# Fitting a helical minibinder to an actinomycete transcriptional regulator

Much of this site is hydrocarbon, with leucine, valine and alanine side chains displayed on helices and charged residues scattered among them. The chemical problem was to cover the oily surface without crowding it, while leaving the charges access to water or a partner. The target was a transcriptional regulator from Actinomycetes, possibly a single domain of it, and the binder was a 74-residue miniprotein.

Target sequence: MSDDDALQVALRLKALADPARVKIMSFLFSSPVGEENSGELAATLGLTESTVSHHLSQLRKAGLVESDRRGMNVYHRPHRDAVAALCAVLDPNCCSSSRGPSRRRGARSPRQAR

Starting binder: SSSEEDREIQELLRLLISEGSALFRMFLDIMEDFKKGEFDEKKMDEFLEKLEDFEKLADKVEDMLEKREEERKQ

The two are predicted to dock like this:
Amino acid sequence: MSDDDALQVALRLKALADPARVKIMSFLFSSPVGEENSGELAATLGLTESTVSHHLSQLRKAGLVESDRRGMNVYHRPHRDAVAALCAVLDPNCCSSSRGPSRRRGARSPRQAR
Amino acid sequence: SSSEEDREIQELLRLLISEGSALFRMFLDIMEDFKKGEFDEKKMDEFLEKLEDFEKLADKVEDMLEKREEERKQ
Repeated sequence: MSDDDALQVALRLKALADPARVKIMSFLFSSPVGEENSGELAATLGLTESTVSHHLSQLRKAGLVESDRRGMNVYHRPHRDAVAALCAVLDPNCCSSSRGPSRRRGARSPRQAR
Repeated sequence: SSSEEDREIQELLRLLISEGSALFRMFLDIMEDFKKGEFDEKKMDEFLEKLEDFEKLADKVEDMLEKREEERKQ
């Protein structure tokens, strides 16, 4: 365990210190297509696009969200490797003991089948 | 002394990881509730309150690391 690892954990957890940002992460992780644009997030969460964009900026700075521009739209997805790294640092039992069956449904995602 | 300060910093870093682990479990529980269409405001409030305490701990550790670095430059 390094000083750097502990501070990186703290930085990423601090980005979740807002109910909207927790909801954004939850929606992104449960998305059937694995990504959403700002308009879809705003509509689903009952927020303005400006508010959603601000929260996404905070999540990107913390390394929890990836974004890419496709024409006129910007698409967002959870940075899955970063979240997996958090699980690895914080305790593998933290992730494995909570939800075995629901992880299997994620493995049949549209990205692999479609 | 510098040696005692280093030990205190390491103890606080261990505490930070321990508290972070508990918070991450709460976050995963909240995400699972959201996936089921069940949103528990009380659980969210508890998570945010505990995260506030965690932020204070992180700020303390960061301050102590900055102080230690200044002392080492002298």

Nothing was assayed: all structures and all effects on binding came from a model. Each round changed the working design, meaning the best binder so far, and was compared with it. Every swap was made in the binder.

## Round 1: Gly20 and Arg68

Swapping Gly20 to Gln and Arg68 to Tyr was predicted to weaken binding greatly. Gly20, in the first helix, had grazed target Leu13 and Leu90, while Arg68, in the second, had formed a salt bridge with target Asp3. Glutamine needs more room and tyrosine has no positive charge, so either could have been responsible. The variant could not be placed reliably on the target.

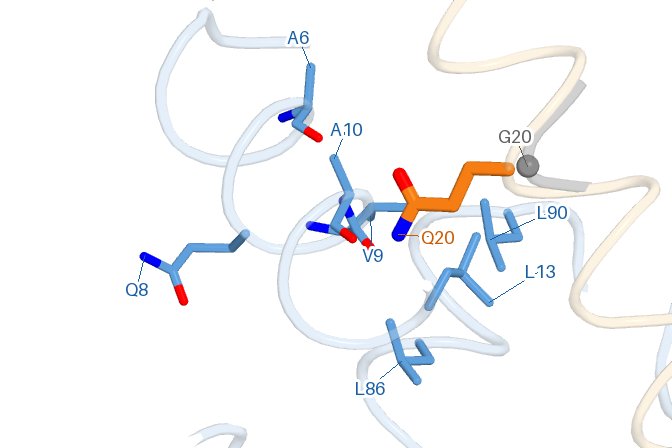
Gly20 to Gln, laid onto the earlier pose near target Leu13 and Leu90, with the old side chain gray, the new one orange and target residues blue. The close-ups each come from a single predicted structure, whose polar contacts are dashed; a bond that most other predictions lack is treated as absent in the text.

## Round 2: Phe27 and Ala58

For the variant with Phe27 to Tyr and Ala58 to Gln, the computed result was a large loss in binding. Phe27 had rested against target Leu16, Val22 and Met25, a nonpolar patch where a hydroxyl might lack a partner. Ala58 had just reached target Ala10. No dependable pose emerged, and the two effects could not be separated.

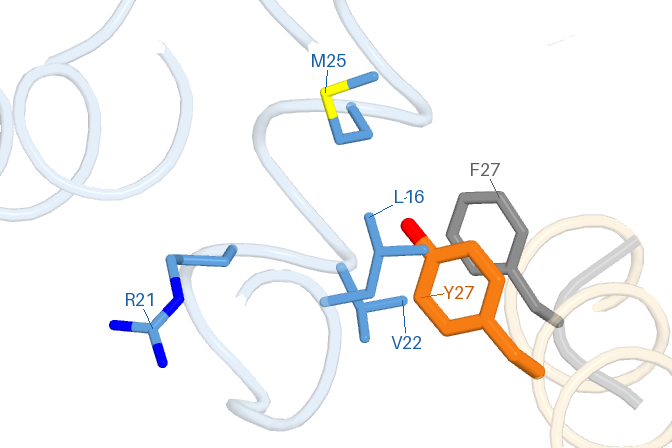
Phe27 to Tyr beside target Leu16, Val22 and Met25.

## Round 3: Leu16 and Phe34

The variant with Leu16 to Ala and Phe34 to Leu was expected to lose affinity. Binder Leu16 had covered target Ala6, and Phe34 had lain against target Ser26 and Phe27. Both swaps removed nonpolar surface, a plausible cost, although the new binding geometry was uncertain.

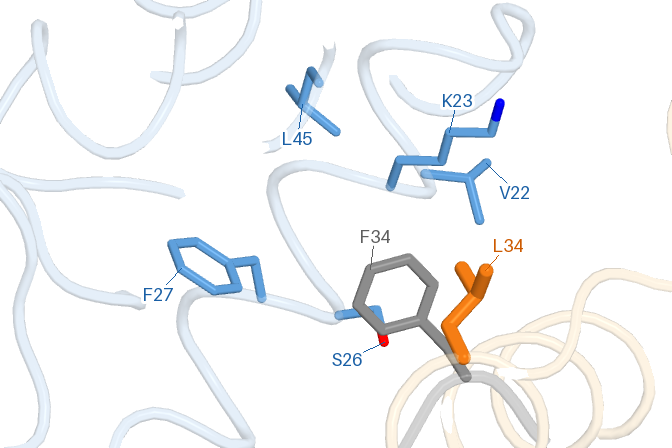
Phe34 to Leu near target Ser26 and Phe27.

## Round 4: Leu16 and Glu32

Changing Leu16 to Ala and Glu32 to Met weakened predicted binding, again without a trustworthy pose. Glu32 had made no lasting contact with the target. Suspicion therefore fell on the swap shared with round 3, which shortened the side chain covering target Ala6, though it was never tried alone.

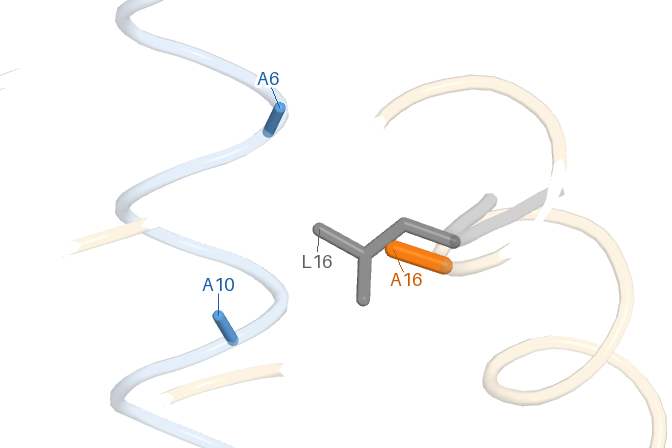
Leu16 to Ala near target Ala6 and Ala10.

## Round 5: Ala58

With Ala58 to Lys, modelled binding fell below that of the working design. The lysine made fuller contact with target Ala10, but binder Asp59 lost its salt bridge to target Lys14, and binder Met44 left target Pro19. A positive charge beside that bridge may have disturbed it.

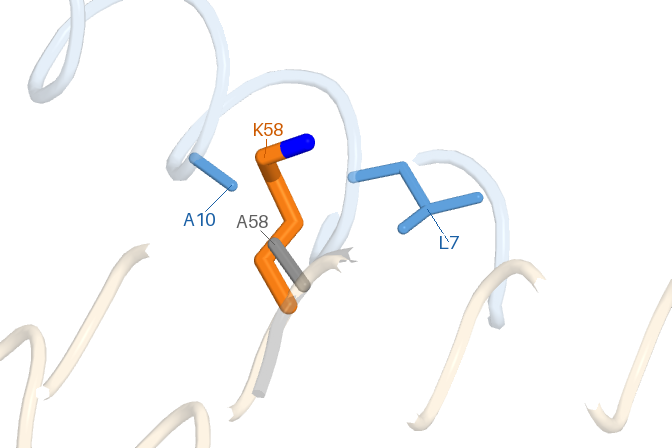
Ala58 to Lys near target Leu7 and Ala10.

## Round 6: Arg14

The Arg14 to Lys variant was expected to keep about the same affinity. Neither side chain engaged the target consistently, and the charge was conserved. Binder Leu28 lost touch with target Cys94, at no evident cost. The working design was still the starting sequence.

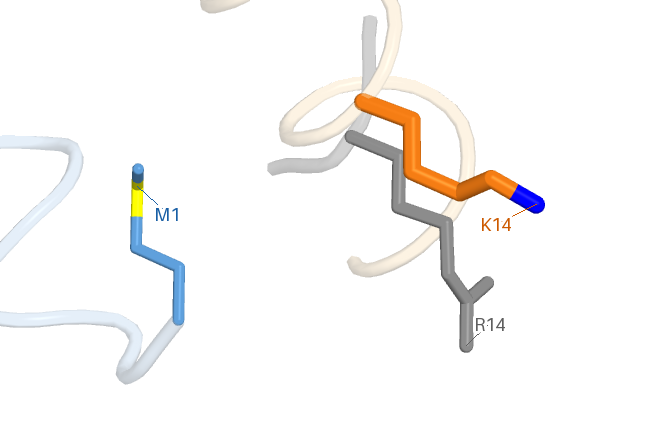
Arg14 to Lys, with target Met1.

## Round 7: Ser21 and Ala58

Swapping Ser21 to Ala and Ala58 to Ser was predicted to strengthen binding. Position 21 gave up a hydrogen bond to the backbone of target Leu90 but stayed against that residue. Ser58 gained a hydrogen bond to target Lys14, perhaps because a small, neutral hydroxyl suited the spot better than lysine had. Binder Phe24 also reached target Val83, and binder Glu62 met target Leu7. Neither swap could be credited alone, and both entered the working design.

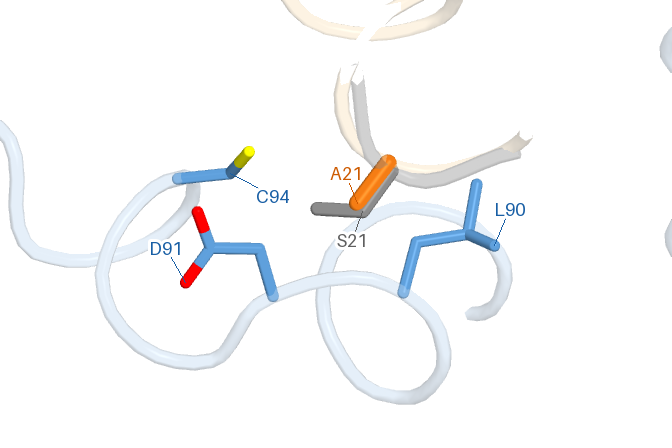
Ser21 to Ala beside target Leu90, Asp91 and Cys94.

## Round 8: Phe27 and Met44

For Phe27 to Val with Met44 to Val, the computed outcome was a steep drop in binding. Position 27 kept target Leu16 but lost target Val22 and Met25, while position 44 kept target Pro19 and also lost Val22. The short, branched valines apparently could not reach across this patch, and new contacts from binder Phe24 and Met31 did not compensate.

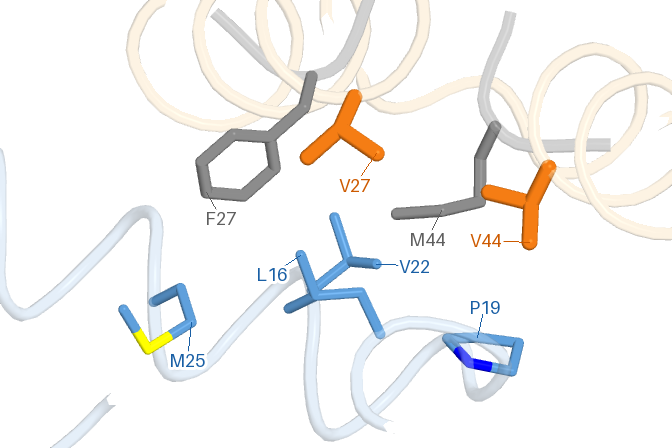
Phe27 to Val and Met44 to Val around target Leu16, Pro19, Val22 and Met25.

## Round 9: Ala21 and Leu28

The variant carrying Ala21 to Gln and Leu28 to Lys was expected to bind less tightly. Gln21 still lay against target Leu90, but Lys28 gave up leucine's contact with target Cys94 and only brushed target Asp91. Binder Arg25 lost its salt bridge to that aspartate, so the added charge seemed a poor trade.

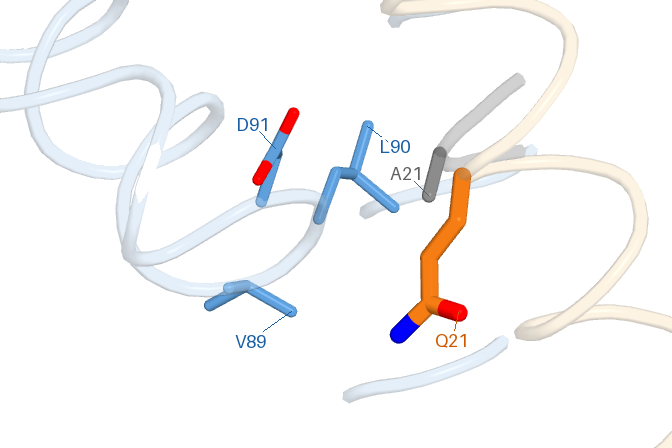
Ala21 to Gln near target Val89, Leu90 and Asp91.

## Round 10: Leu48

Leu48 to Asn sharply weakened predicted binding. The leucine, in the second helix, had covered target Ala17, Asp18 and Pro19, whereas asparagine only skimmed Pro19. Nearby, binder Leu51 lost target Leu13 and Leu16. A polar amide probably made a poor cover for this loop and loosened the neighbouring packing.

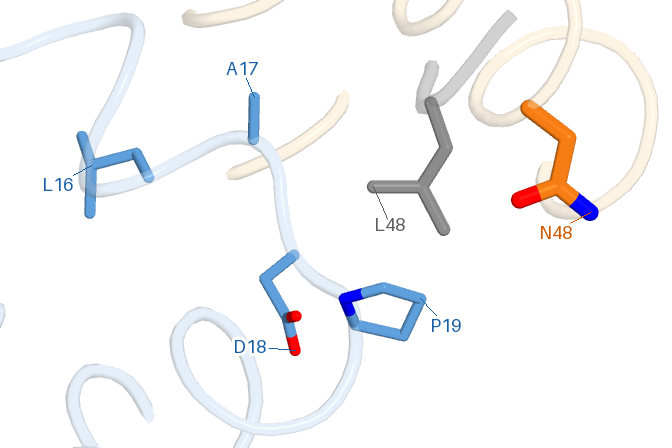
Leu48 to Asn at target Ala17, Asp18 and Pro19.

## Round 11: Leu13 and Ile30

With Leu13 to Gly and Ile30 to Glu, the modelled result was a loss in binding. Binder position 13 gave up faint contacts with target Asp3 and Ala6, and Glu30 grazed target Val22 as isoleucine had. Binder Phe47 and Leu48 both lost some coverage of the target. Glycine can destabilize a helix, and a carboxylate is ill suited to a valine neighbour, so either may have contributed.

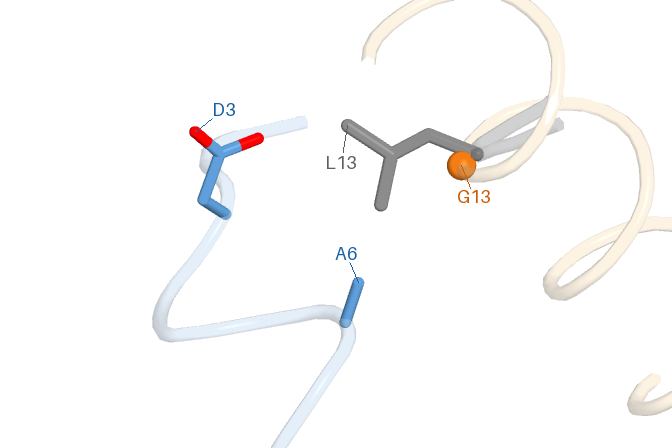
Leu13 to Gly near target Asp3 and Ala6.

## Round 12: Phe34

The Phe34 to Lys variant was expected to lose affinity. Lysine stayed against target Ser26 but no longer met target Phe27, and binder Met44 slipped off target Pro19. Losing the contact between two aromatic rings was a likely cause, consistent with round 3.

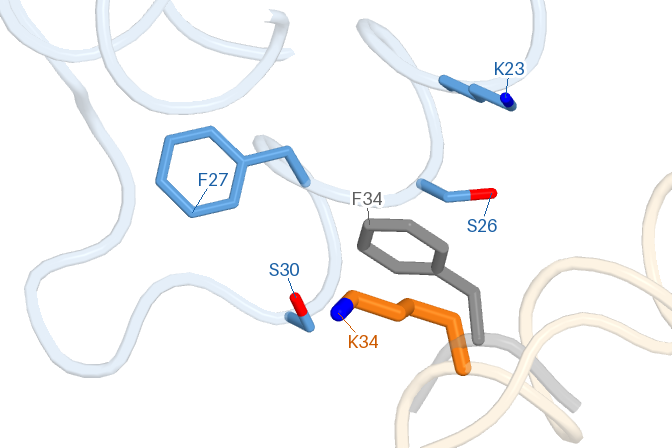
Phe34 to Lys near target Ser26 and Phe27.

## Round 13: Ile17 and Ile30

Swapping Ile17 to Lys and Ile30 to Phe was predicted to tighten binding. Lys17 kept target Met1 but released target Ala6 and Leu90. Phe30 pressed against target Val22, which isoleucine had hardly reached, while binder Phe27 and Phe47 lost contact with it. Binder Leu16 gained target Met1, and binder Phe34 gained target Leu45. The larger ring may have filled space better, but the swaps were not separated. Both were carried forward.

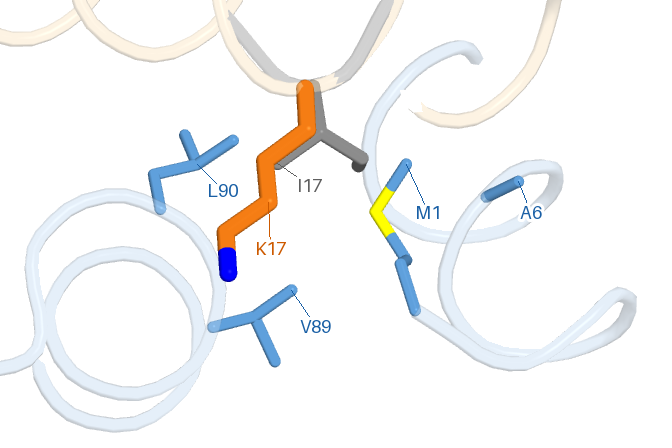
Ile17 to Lys near target Met1, Ala6 and Leu90.

## Round 14: Leu13 and Leu48

For Leu13 to Asn with Leu48 to Arg, computed binding fell far short of the working design. Asn13 retained leucine's glancing contacts with target Met1, Asp3 and Ala6. Arg48 lost target Ala17 and only brushed Pro19, forming no salt bridge with the adjacent Asp18. The resemblance to round 10 suggested that position 48 needed a nonpolar side chain, though Asn13 may have added to the loss.

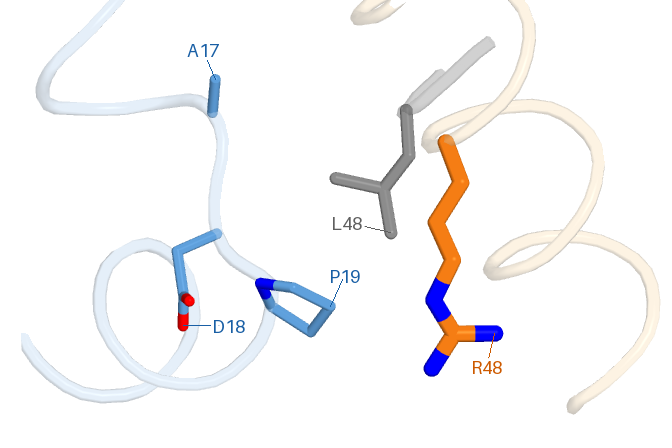
Leu48 to Arg at target Ala17, Asp18 and Pro19.

## Round 15: Leu51

The Leu51 to Ala variant was expected to gain a great deal of affinity. Leucine had sat against target Leu13 and Ala17, whereas alanine only just touched Ala17. Meanwhile, binder Phe24 gained target Leu13, binder Phe27 regained target Val22, and binder Leu28 met target Cys94. The leucine may have been a wedge whose removal let the first helix settle closer. Ala51 joined the working design.

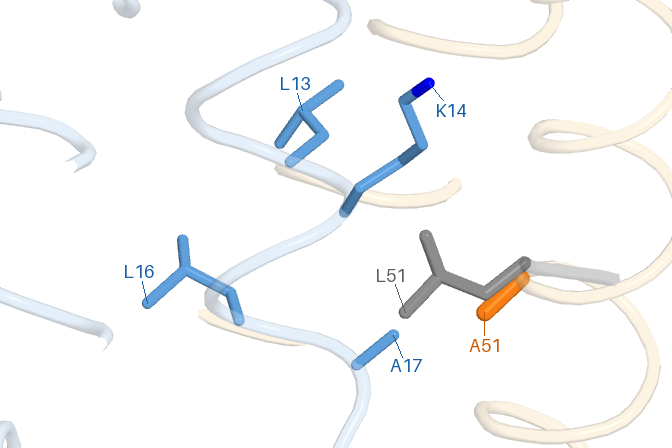
Leu51 to Ala near target Leu13, Leu16 and Ala17.

## Round 16: Phe24

Phe24 to Met left predicted binding essentially unchanged. Methionine held target Leu86, Cys87 and Leu90 while losing target Leu13, Val83 and Cys94, and binder Leu28 picked up target Cys95. A flexible nonpolar chain apparently covered enough of this patch. The working design kept phenylalanine.

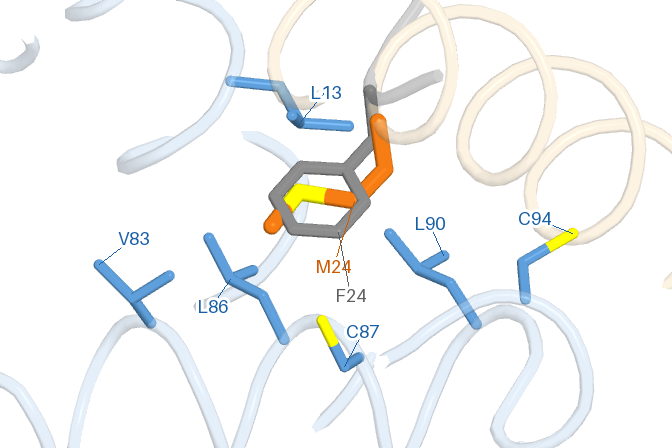
Phe24 to Met among target Leu13, Val83, Leu86, Cys87, Leu90 and Cys94.

## Round 17: Phe24 and Phe47

With Phe24 to Met and Phe47 to Gln, the modelled outcome was a large loss in binding. Phe47 had covered target Leu16 and Val22, but glutamine made no persistent contact. Met24 now lay against target Leu13, Leu16 and Leu86. Since Met24 alone had been tolerated, the loss pointed to replacing the nonpolar ring at position 47 with an amide.

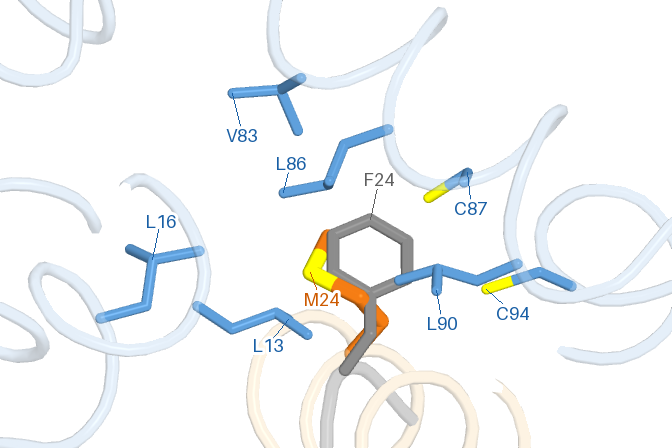
Phe24 to Met near target Leu13, Leu16 and Leu86.

## Round 18: Lys17 and Glu19

The variant with Lys17 to Leu and Glu19 to Lys was expected to lose affinity. Position 17 still touched target Met1, and position 19 remained free of the target. Binder Leu16 lost target Met1 and Ala6, and binder Phe47 lost target Val22. The swapped residues' own contacts did not explain the decline.

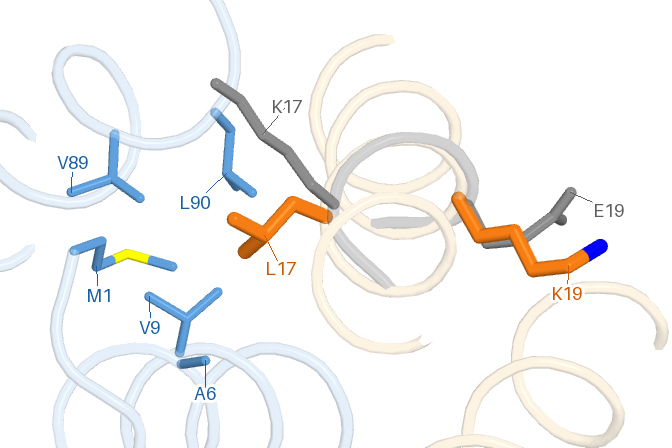
Lys17 to Leu and Glu19 to Lys, with target Met1, Ala6 and Leu90.

## The final design

The best design came from round 15 and carried Ile17 to Lys, Ser21 to Ala, Ile30 to Phe, Leu51 to Ala and Ala58 to Ser. It was predicted to bind far better than the start, with a confidently modelled interface.

Final binder: SSSEEDREIQELLRLLKSEGAALFRMFLDFMEDFKKGEFDEKKMDEFLEKAEDFEKLSDKVEDMLEKREEERKQ

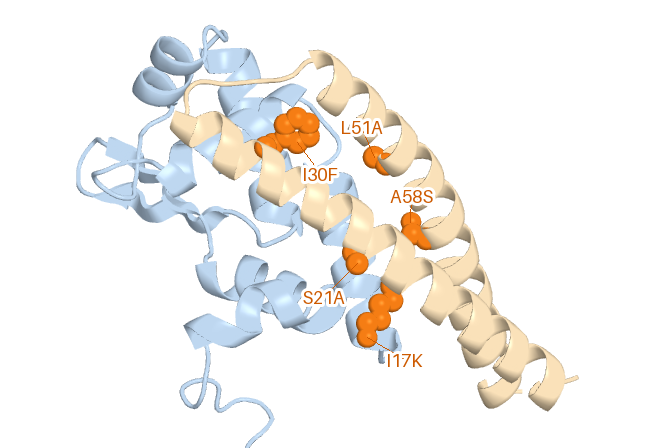
The final complex, with the target pale blue, the binder pale orange and the changed side chains as orange spheres.

## What this target wants

The predictions favored large nonpolar side chains around target Leu16, Pro19, Val22 and Met25, supplied by binder Phe27, Phe30, Met44 and Phe47. They also favored Leu48 over target Ala17 and Pro19, Phe34 against target Phe27, and probably binder Leu16 over target Ala6. The patch around target Leu86 and Leu90 accepted phenylalanine or methionine at binder position 24.

Small residues were favored elsewhere, most clearly alanine at binder position 51 and, as a pair, Ala21 and Ser58. The final model also held salt bridges from binder Arg25 to target Asp91, binder Asp59 and Glu62 to target Lys14, and binder Arg68 to target Asp3, although none was tested alone.

The predictions argued against polar or charged side chains at binder positions 34, 47 and 48, lysine at 58, and shortening 27 and 44 together. They favored covering the oily patches while leaving room at position 51.